The target was Ribonuclease VapC: MNFLLDTNVLSEAQRPTPSARALAWLDAIDEDRVFLSVASIAELRRGVALLDEGRRRSALAAWLANDLPARFGGRILPIDQAVAERWGDLMAESRKTGTALSAMDGFFAATALARELTLVTRNVKDFAPFGVALLNPWED

The starting binder was a nanobody, numbered sequentially along its chain: EVKLVESGGGLVQPGGSLRLSCAASGSKSSMITMGWYRQTPGKQRDLVADISSGGTTYYGDSVKGRFTISRDNTKNTVYLQMNSLKPEDTAVYYCYGKNYLLRIYWGQGTQVTVSS

Modelled complex:
Amino acid sequence: MNFLLDTNVLSEAQRPTPSARALAWLDAIDEDRVFLSVASIAELRRGVALLDEGRRRSALAAWLANDLPARFGGRILPIDQAVAERWGDLMAESRKTGTALSAMDGFFAATALARELTLVTRNVKDFAPFGVALLNPWED
Amino acid sequence: EVKLVESGGGLVQPGGSLRLSCAASGSKSSMITMGWYRQTPGKQRDLVADISSGGTTYYGDSVKGRFTISRDNTKNTVYLQMNSLKPEDTAVYYCYGKNYLLRIYWGQGTQVTVSS
Repeated sequence: MNFLLDTNVLSEAQRPTPSARALAWLDAIDEDRVFLSVASIAELRRGVALLDEGRRRSALAAWLANDLPARFGGRILPIDQAVAERWGDLMAESRKTGTALSAMDGFFAATALARELTLVTRNVKDFAPFGVALLNPWED
Repeated sequence: EVKLVESGGGLVQPGGSLRLSCAASGSKSSMITMGWYRQTPGKQRDLVADISSGGTTYYGDSVKGRFTISRDNTKNTVYLQMNSLKPEDTAVYYCYGKNYLLRIYWGQGTQVTVSS
């Protein structure tokens, strides 16, 4: 089973009071089966850019630019044509059914569907209507 | 289960030396950063030194020039060579490690006491 993390799962350890259950899940999984989307890179980079200059900002910027790509390599998935086409299908489905799906969540869903990944997220209800395989590490 | 196991603390006279070590076990991946914090009673933990898996080091101002951090990536182990020790270096020294998902792991702490 291969996993795509949403951005909140990826950053859980940096929260003030992280979930012990979610952290235990992250400790137990095989990191070689974990995939990221460039959509997370975009969200994390924006978060870094919003921080005041200082040691924390510099450390997170270096982590994002160097450590994360070095560890994950080809497991940081692009928004290629297959993902983009699947995204278009999902956005149309969202509009036709009146079921809310943000553009960014649409990229996570589209990537999971196109690459046959289980999307790991706290927001299972947001994705459930779209046929995405889902796992919520905050809950059983 | 990730564990950080520290050793090398103890009592030493001013001007003396100690070498701390900390081994990480139970992780499938190497830590992106390993290092040491210290804590004196009634104060928060202060960063002493850390080192990236690629060898980049950082030292707190009060220890720069006296302490040397190093690591052995094949043993997933970090070392702190503490020279020219001063009474103000007396503290509990905590190993820490940070993985690629920024999860931080802490050791149990080892006491370093510098006293004549």

Every structure and every effect on binding described here came from computation, not from experiment.

## Variant 1

Owing to S29→Q + I32→L + L101→V, the complex was predicted to stay about as stable as before. In the binder's CDR1, S29 had hydrogen-bonded to the target's E31, whereas glutamine only lay against it, and leucine at 32 met the target's D67 as isoleucine had. In CDR3, the shorter valine at 101 exchanged the target's F72 for its L10, one hydrophobic partner for another. The binder's D50 also lost its salt bridge to the target's R55. We kept the starting design as the template, meaning the best design so far, on which the next variant was built.

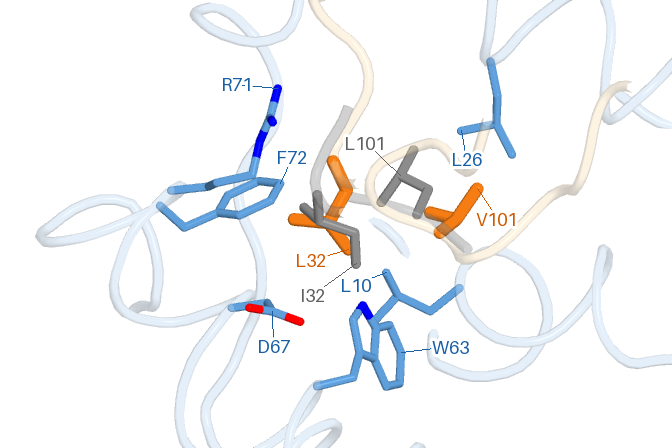
L101→V and I32→L near the target's L10, F72 and D67, with old side chains gray, new ones orange and target residues blue. Dashes in these pictures mark polar contacts in a single prediction; a bond that most other predictions lack is treated as absent in the text.

## Variant 2

With S29→N + Y100→H installed, the nanobody was predicted to be a superior binder. In CDR3, Y100 had rested against the target's R71 and made a backbone hydrogen bond to W63. Histidine kept both, reached F72, and leaned on E31 while hydrogen-bonding to it, a natural role for a compact polar ring beside an acid.

N29 had no lasting contact of its own, but its neighbor K28 now hydrogen-bonded to the target's backbone at L26, D27 and I29. Either loop could have supplied the gain, so we cannot credit one replacement. Both went into the new template.

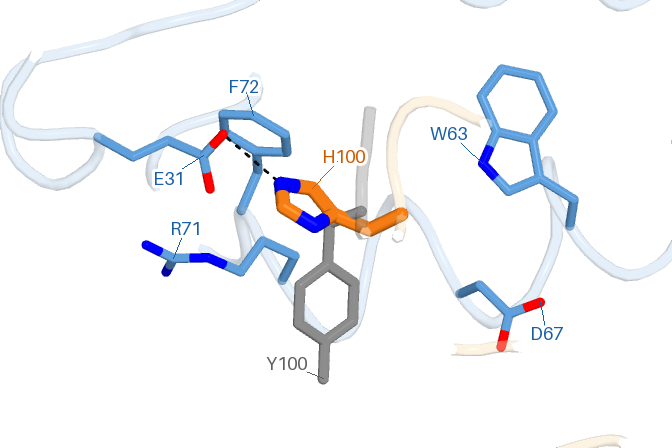
Y100→H among the target's E31, W63, R71 and F72.

## Variant 3

Relative to the template, I32→T + S53→T made the predicted interaction weaker. The binder's I32 had lain against W63 and D67 on a target helix, and threonine retained only D67. In CDR2, S53 had grazed D67, while T53 made no steady contact. A smaller, more polar residue at 32 may have covered that surface less well, though the two replacements were not separated. The template stayed.

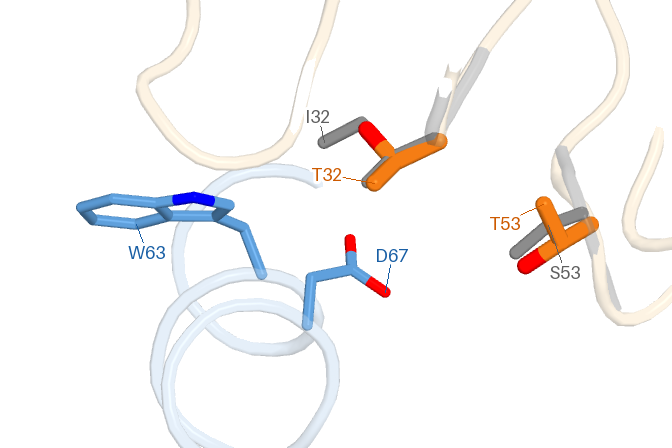
I32→T and S53→T with the target's W63 and D67.

## Variant 4

The binder with S52→T + K98→E + H100→Y was expected to bind less avidly than the template. Position 52, in CDR2, stayed clear of the target either way. In CDR3, K98 had also been unengaged, but glutamate hydrogen-bonded to the target's Q14 and formed a salt bridge with R56. Tyrosine at 100 reproduced the histidine's contacts.

That sounds promising, but elsewhere the binder's R103 lost its touch on the target's A13 and its hydrogen bond to the L23 backbone, and K28 lost its bond to the L26 backbone. Those losses may have outweighed the additions. We carried none of these replacements forward.

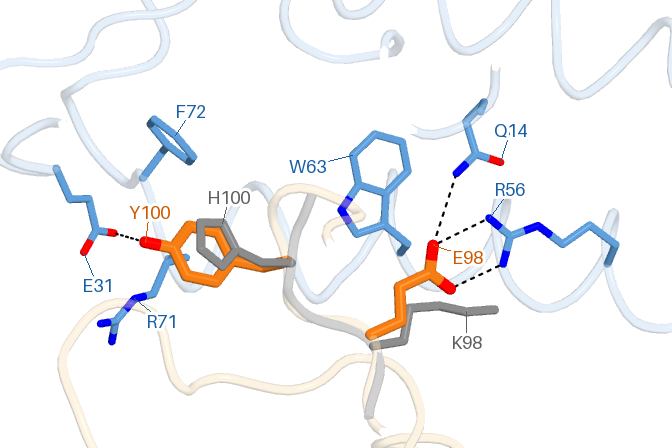
H100→Y and K98→E with the target's Q14, E31, R56, W63, R71 and F72.

## Variant 5

The I32→L + S53→T + Y58→F variant was a keeper, predicted to bind the target better. The replaced residues hardly explained why. L32 kept the target's D67 but let go of W63, T53 no longer brushed D67, and F58, in CDR2, gave up the tyrosine's contact with R55.

Look instead at the rest of CDR1. K28 released the target's backbone, while the binder's S27 hydrogen-bonded to the backbone of the target's D27, and N29 to that of the target's I29. The framework residue V2 also settled against D27. This rearrangement may have been the benefit, though no single replacement could be credited. All three entered the template.

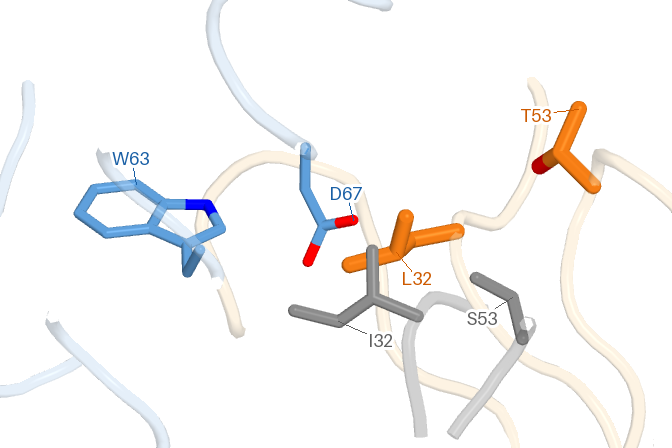
I32→L and S53→T with the target's W63 and D67.

## Variant 6

Predicted binding after S30→R deteriorated sharply. This CDR1 serine had only skimmed the target's R71, and arginine found no stable partner. The binder's V2, S27 and N29 lost the contacts they had just gained, and K28 returned to the target's backbone. A long, positive side chain near another arginine plausibly pushed the loop out of its arrangement. We retained S30.

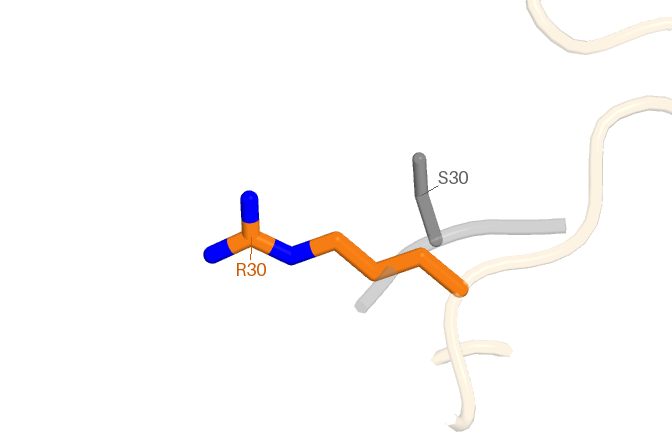
S30→R, with the old binder laid onto the new pose and no target residue close enough to be drawn.

## Variant 7

Owing to N29→S, the modelled complex weakened greatly. In the template, N29 had hydrogen-bonded to the backbone of the target loop at I29 and E31, and had lain against E31. Serine did none of this. The binder's V2 and S27 also came away from the target's D27, and L101 from its L26. Renewed contacts from K28 and F58 did not compensate.

Because this replacement came alone, it showed that asparagine mattered in this template, probably because its amide could reach backbone groups that the shorter serine could not. N29 stayed.

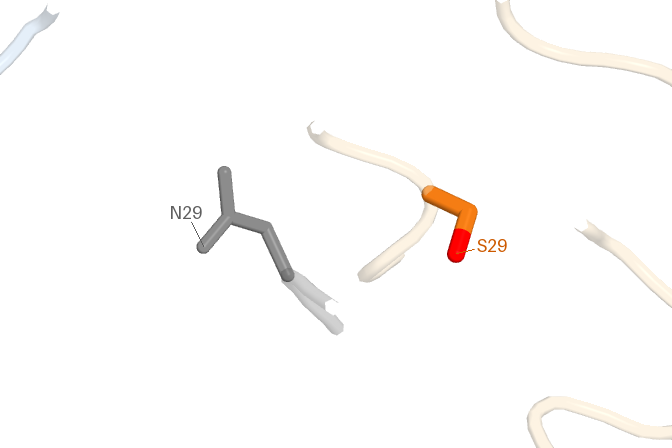
N29→S, with the old binder laid onto the new pose and no target residue near enough to show.

## Variant 8

With Y105→R installed, the nanobody was predicted to be a far inferior binder. Y105, in CDR3, had both hydrogen-bonded to the target's D27 and rested against it. Arginine substituted a salt bridge. You might expect opposite charges to help, but the binder's R103 already paired with D27, and an exposed salt bridge must compete with water. The ring's snug fit was apparently worth more, and we kept the tyrosine.

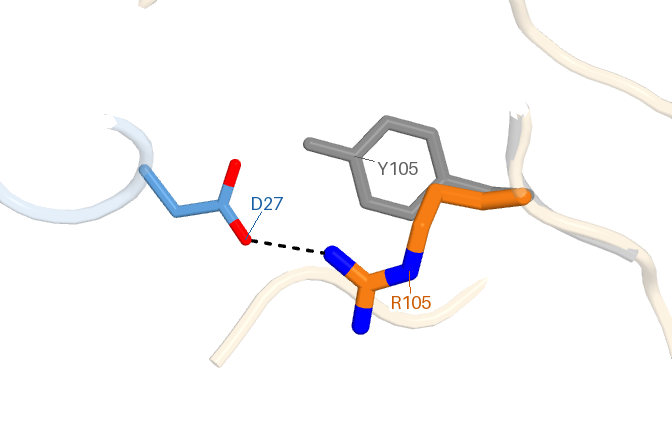
Y105→R beside the target's D27.

## Variant 9

Relative to the template, N29→V + R103→Q + Y105→R made the predicted interaction much weaker. The variant could not be placed reliably on the target, so we can speak only of what was removed. Valine lacked the amide with which N29 had gripped the target loop. Glutamine lacked the charge of R103, which had paired with the target's D27 while lying along A13 and L23. And Y105→R had already been costly alone. The template was unchanged.

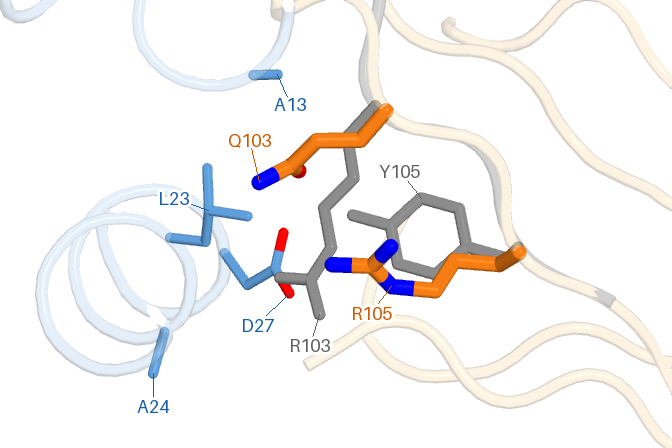
R103→Q and Y105→R, laid onto the earlier design's pose, with the target's A13, L23, A24 and D27.

## Variant 10

The binder with L101→F was expected to bind more avidly than the template. This CDR3 leucine had contacted the target's L10, L26 and F72. Phenylalanine kept those partners and extended to L5, on a strand, and E31, in the adjoining loop. The larger aromatic side chain seemingly filled this mostly hydrophobic pocket more completely. Here the credit belonged to a single replacement, and F101 joined the template.

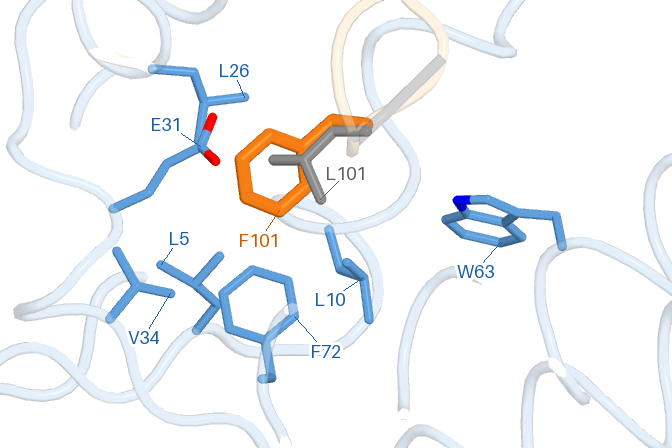
L101→F among the target's L5, L10, L26, E31 and F72.

## Variant 11

The S27→A + K28→I + N29→T variant was one to drop, with far poorer predicted binding. Alanine had no hydroxyl, and the CDR1 hydrogen bond to the backbone of the target's D27 disappeared. K28 had lain against the target's D30 and formed a salt bridge, whereas isoleucine only brushed the stretch from D27 to D30. T29 hydrogen-bonded to E31 but lost the asparagine's hold on the backbone. Together, the replacements stripped polar groups from a loop facing an acidic surface, which likely explained the loss.

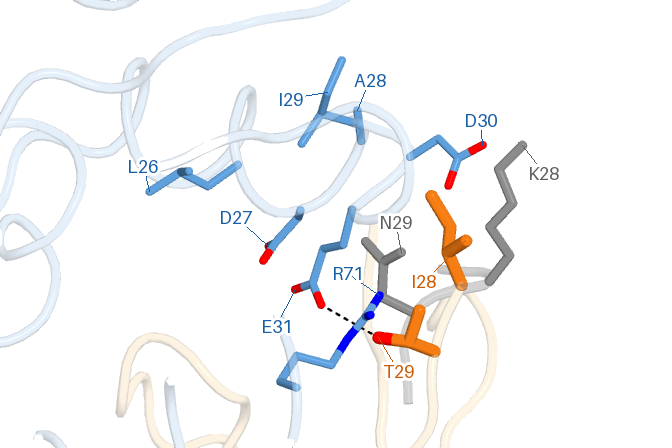
N29→T and K28→I along the target's L26 to E31.

## Variant 12

Modelled binding after N29→P + R103→K fell steeply. Lysine preserved the arginine's contact with the target's L23 and its salt bridge to D27. Proline, which cannot donate a hydrogen bond and constrains the backbone, lost everything N29 had held. The binder's V2 and S27 disengaged too, and K28 shifted onto the target's backbone, much as with N29→S. Suspicion therefore fell on proline, although lysine was never tested alone. We kept neither.

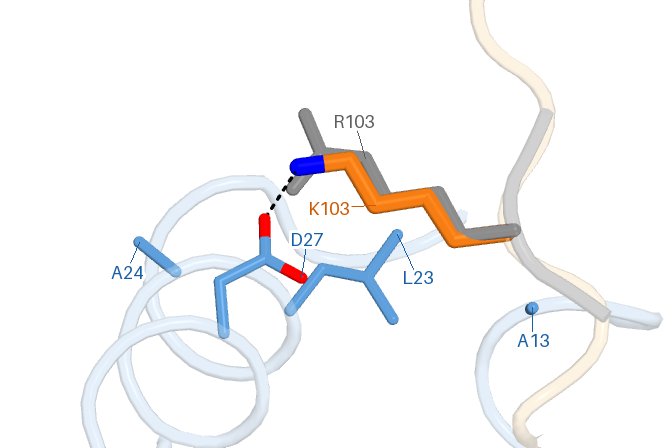
R103→K with the target's A13, L23, A24 and D27.

## Variant 13

Owing to H100→Y + F101→L, the complex was predicted to weaken. Tyrosine kept the histidine's contacts with the target's W63 and R71 and added D67. Leucine, however, reached only F72, leaving L5, L10, L26 and E31 behind, and the binder's S27 lost its hydrogen bond. An underfilled pocket fitted what we had seen with L101→F, while the tyrosine's own effect remained uncertain. The template stood.

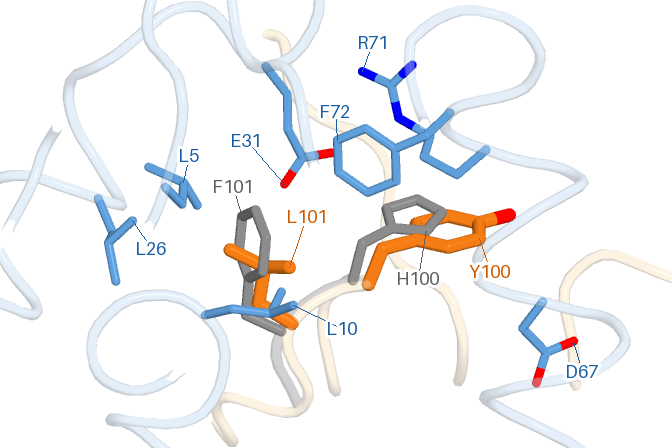
F101→L and H100→Y with the target's L5, L10, L26, D67, R71 and F72.

## Variant 14

With H100→Q + F101→Q installed, the nanobody was expected to be a much poorer binder, and no trustworthy arrangement of the complex emerged. Flexible amides had replaced both the ring against the target's R71 and the ring in its hydrophobic pocket. Burying glutamine among leucines and F72 would probably be costly, but we had no dependable contacts to confirm that. Both replacements were discarded.

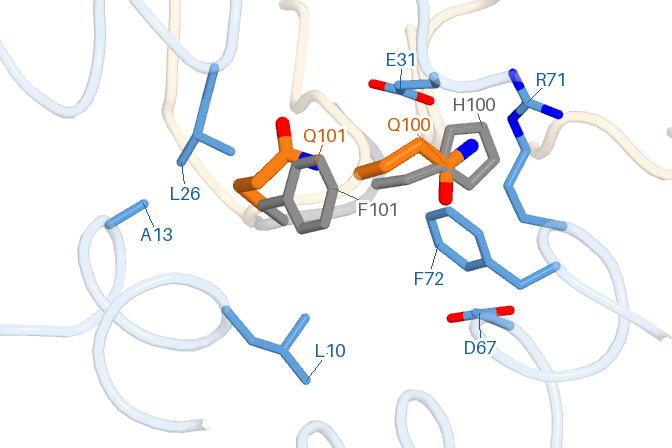
F101→Q and H100→Q, laid onto the earlier design's pose, with the target's L10, L26, E31, R71 and F72.

## Variant 15

Relative to the template, L32→V + H100→D + R103→Y made the computed interaction far weaker, again without a credible binding position. Valine shortened the side chain that had met the target's D67. Aspartate put a negative charge near R71, but also near the acidic E31 and D67. Tyrosine removed the charge that had paired with D27. Any of these could have contributed, and none was kept.

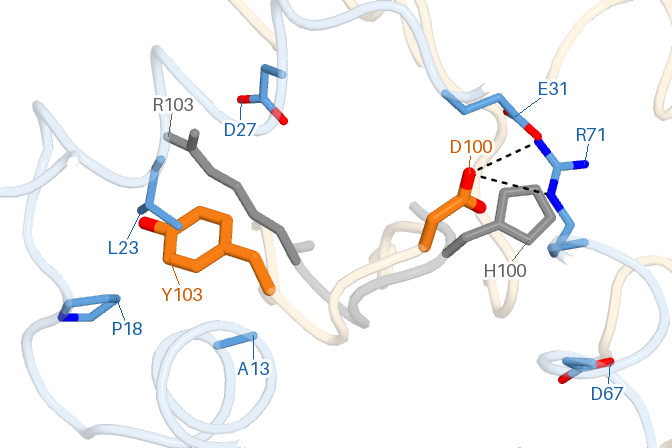
H100→D and R103→Y with the target's L23, D27, E31, D67 and R71.

## The resulting design

The best design was variant 10, carrying S29→N + I32→L + S53→T + Y58→F + Y100→H + L101→F. Its interface was modelled with confidence, and its predicted binding was far better than at the start.

Its sequence was: EVKLVESGGGLVQPGGSLRLSCAASGSKNSMLTMGWYRQTPGKQRDLVADISTGGTTFYGDSVKGRFTISRDNTKNTVYLQMNSLKPEDTAVYYCYGKNHFLRIYWGQGTQVTVSS

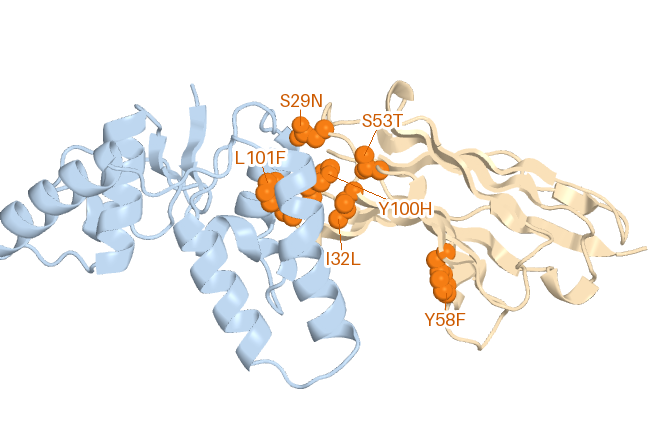
The whole final complex, with the target pale blue, the binder pale orange and side chains that differ from the start as orange spheres.

So what did this target want? In CDR3, the predictions favored a large hydrophobic ring at 101, set among the target's L5, L10, L26 and F72. Beside it, H100 met the target's R71 and W63, and L102, never varied, lay against Q14 and W63. Around the target's D27, they favored the positive R103 together with the aromatic, hydrogen-bonding Y105.

In CDR1, they favored polar side chains along the target's D27 to E31: S27 and especially N29 for backbone hydrogen bonds, and K28 for a salt bridge with D30. Position 30 did better as serine than as arginine, and leucine at 32 covered the target's D67, though its effect was never isolated.

The predictions argued against shrinking residue 101, replacing N29, or trading the ring at 105 for a charge, and every variant that put an acid or amide at 100 or removed the charge at 103 fared badly, albeit alongside other replacements. Above all, they favored filling the hydrophobic pocket while preserving the CDR1 hydrogen bonds, and a new salt bridge was no guarantee of a gain.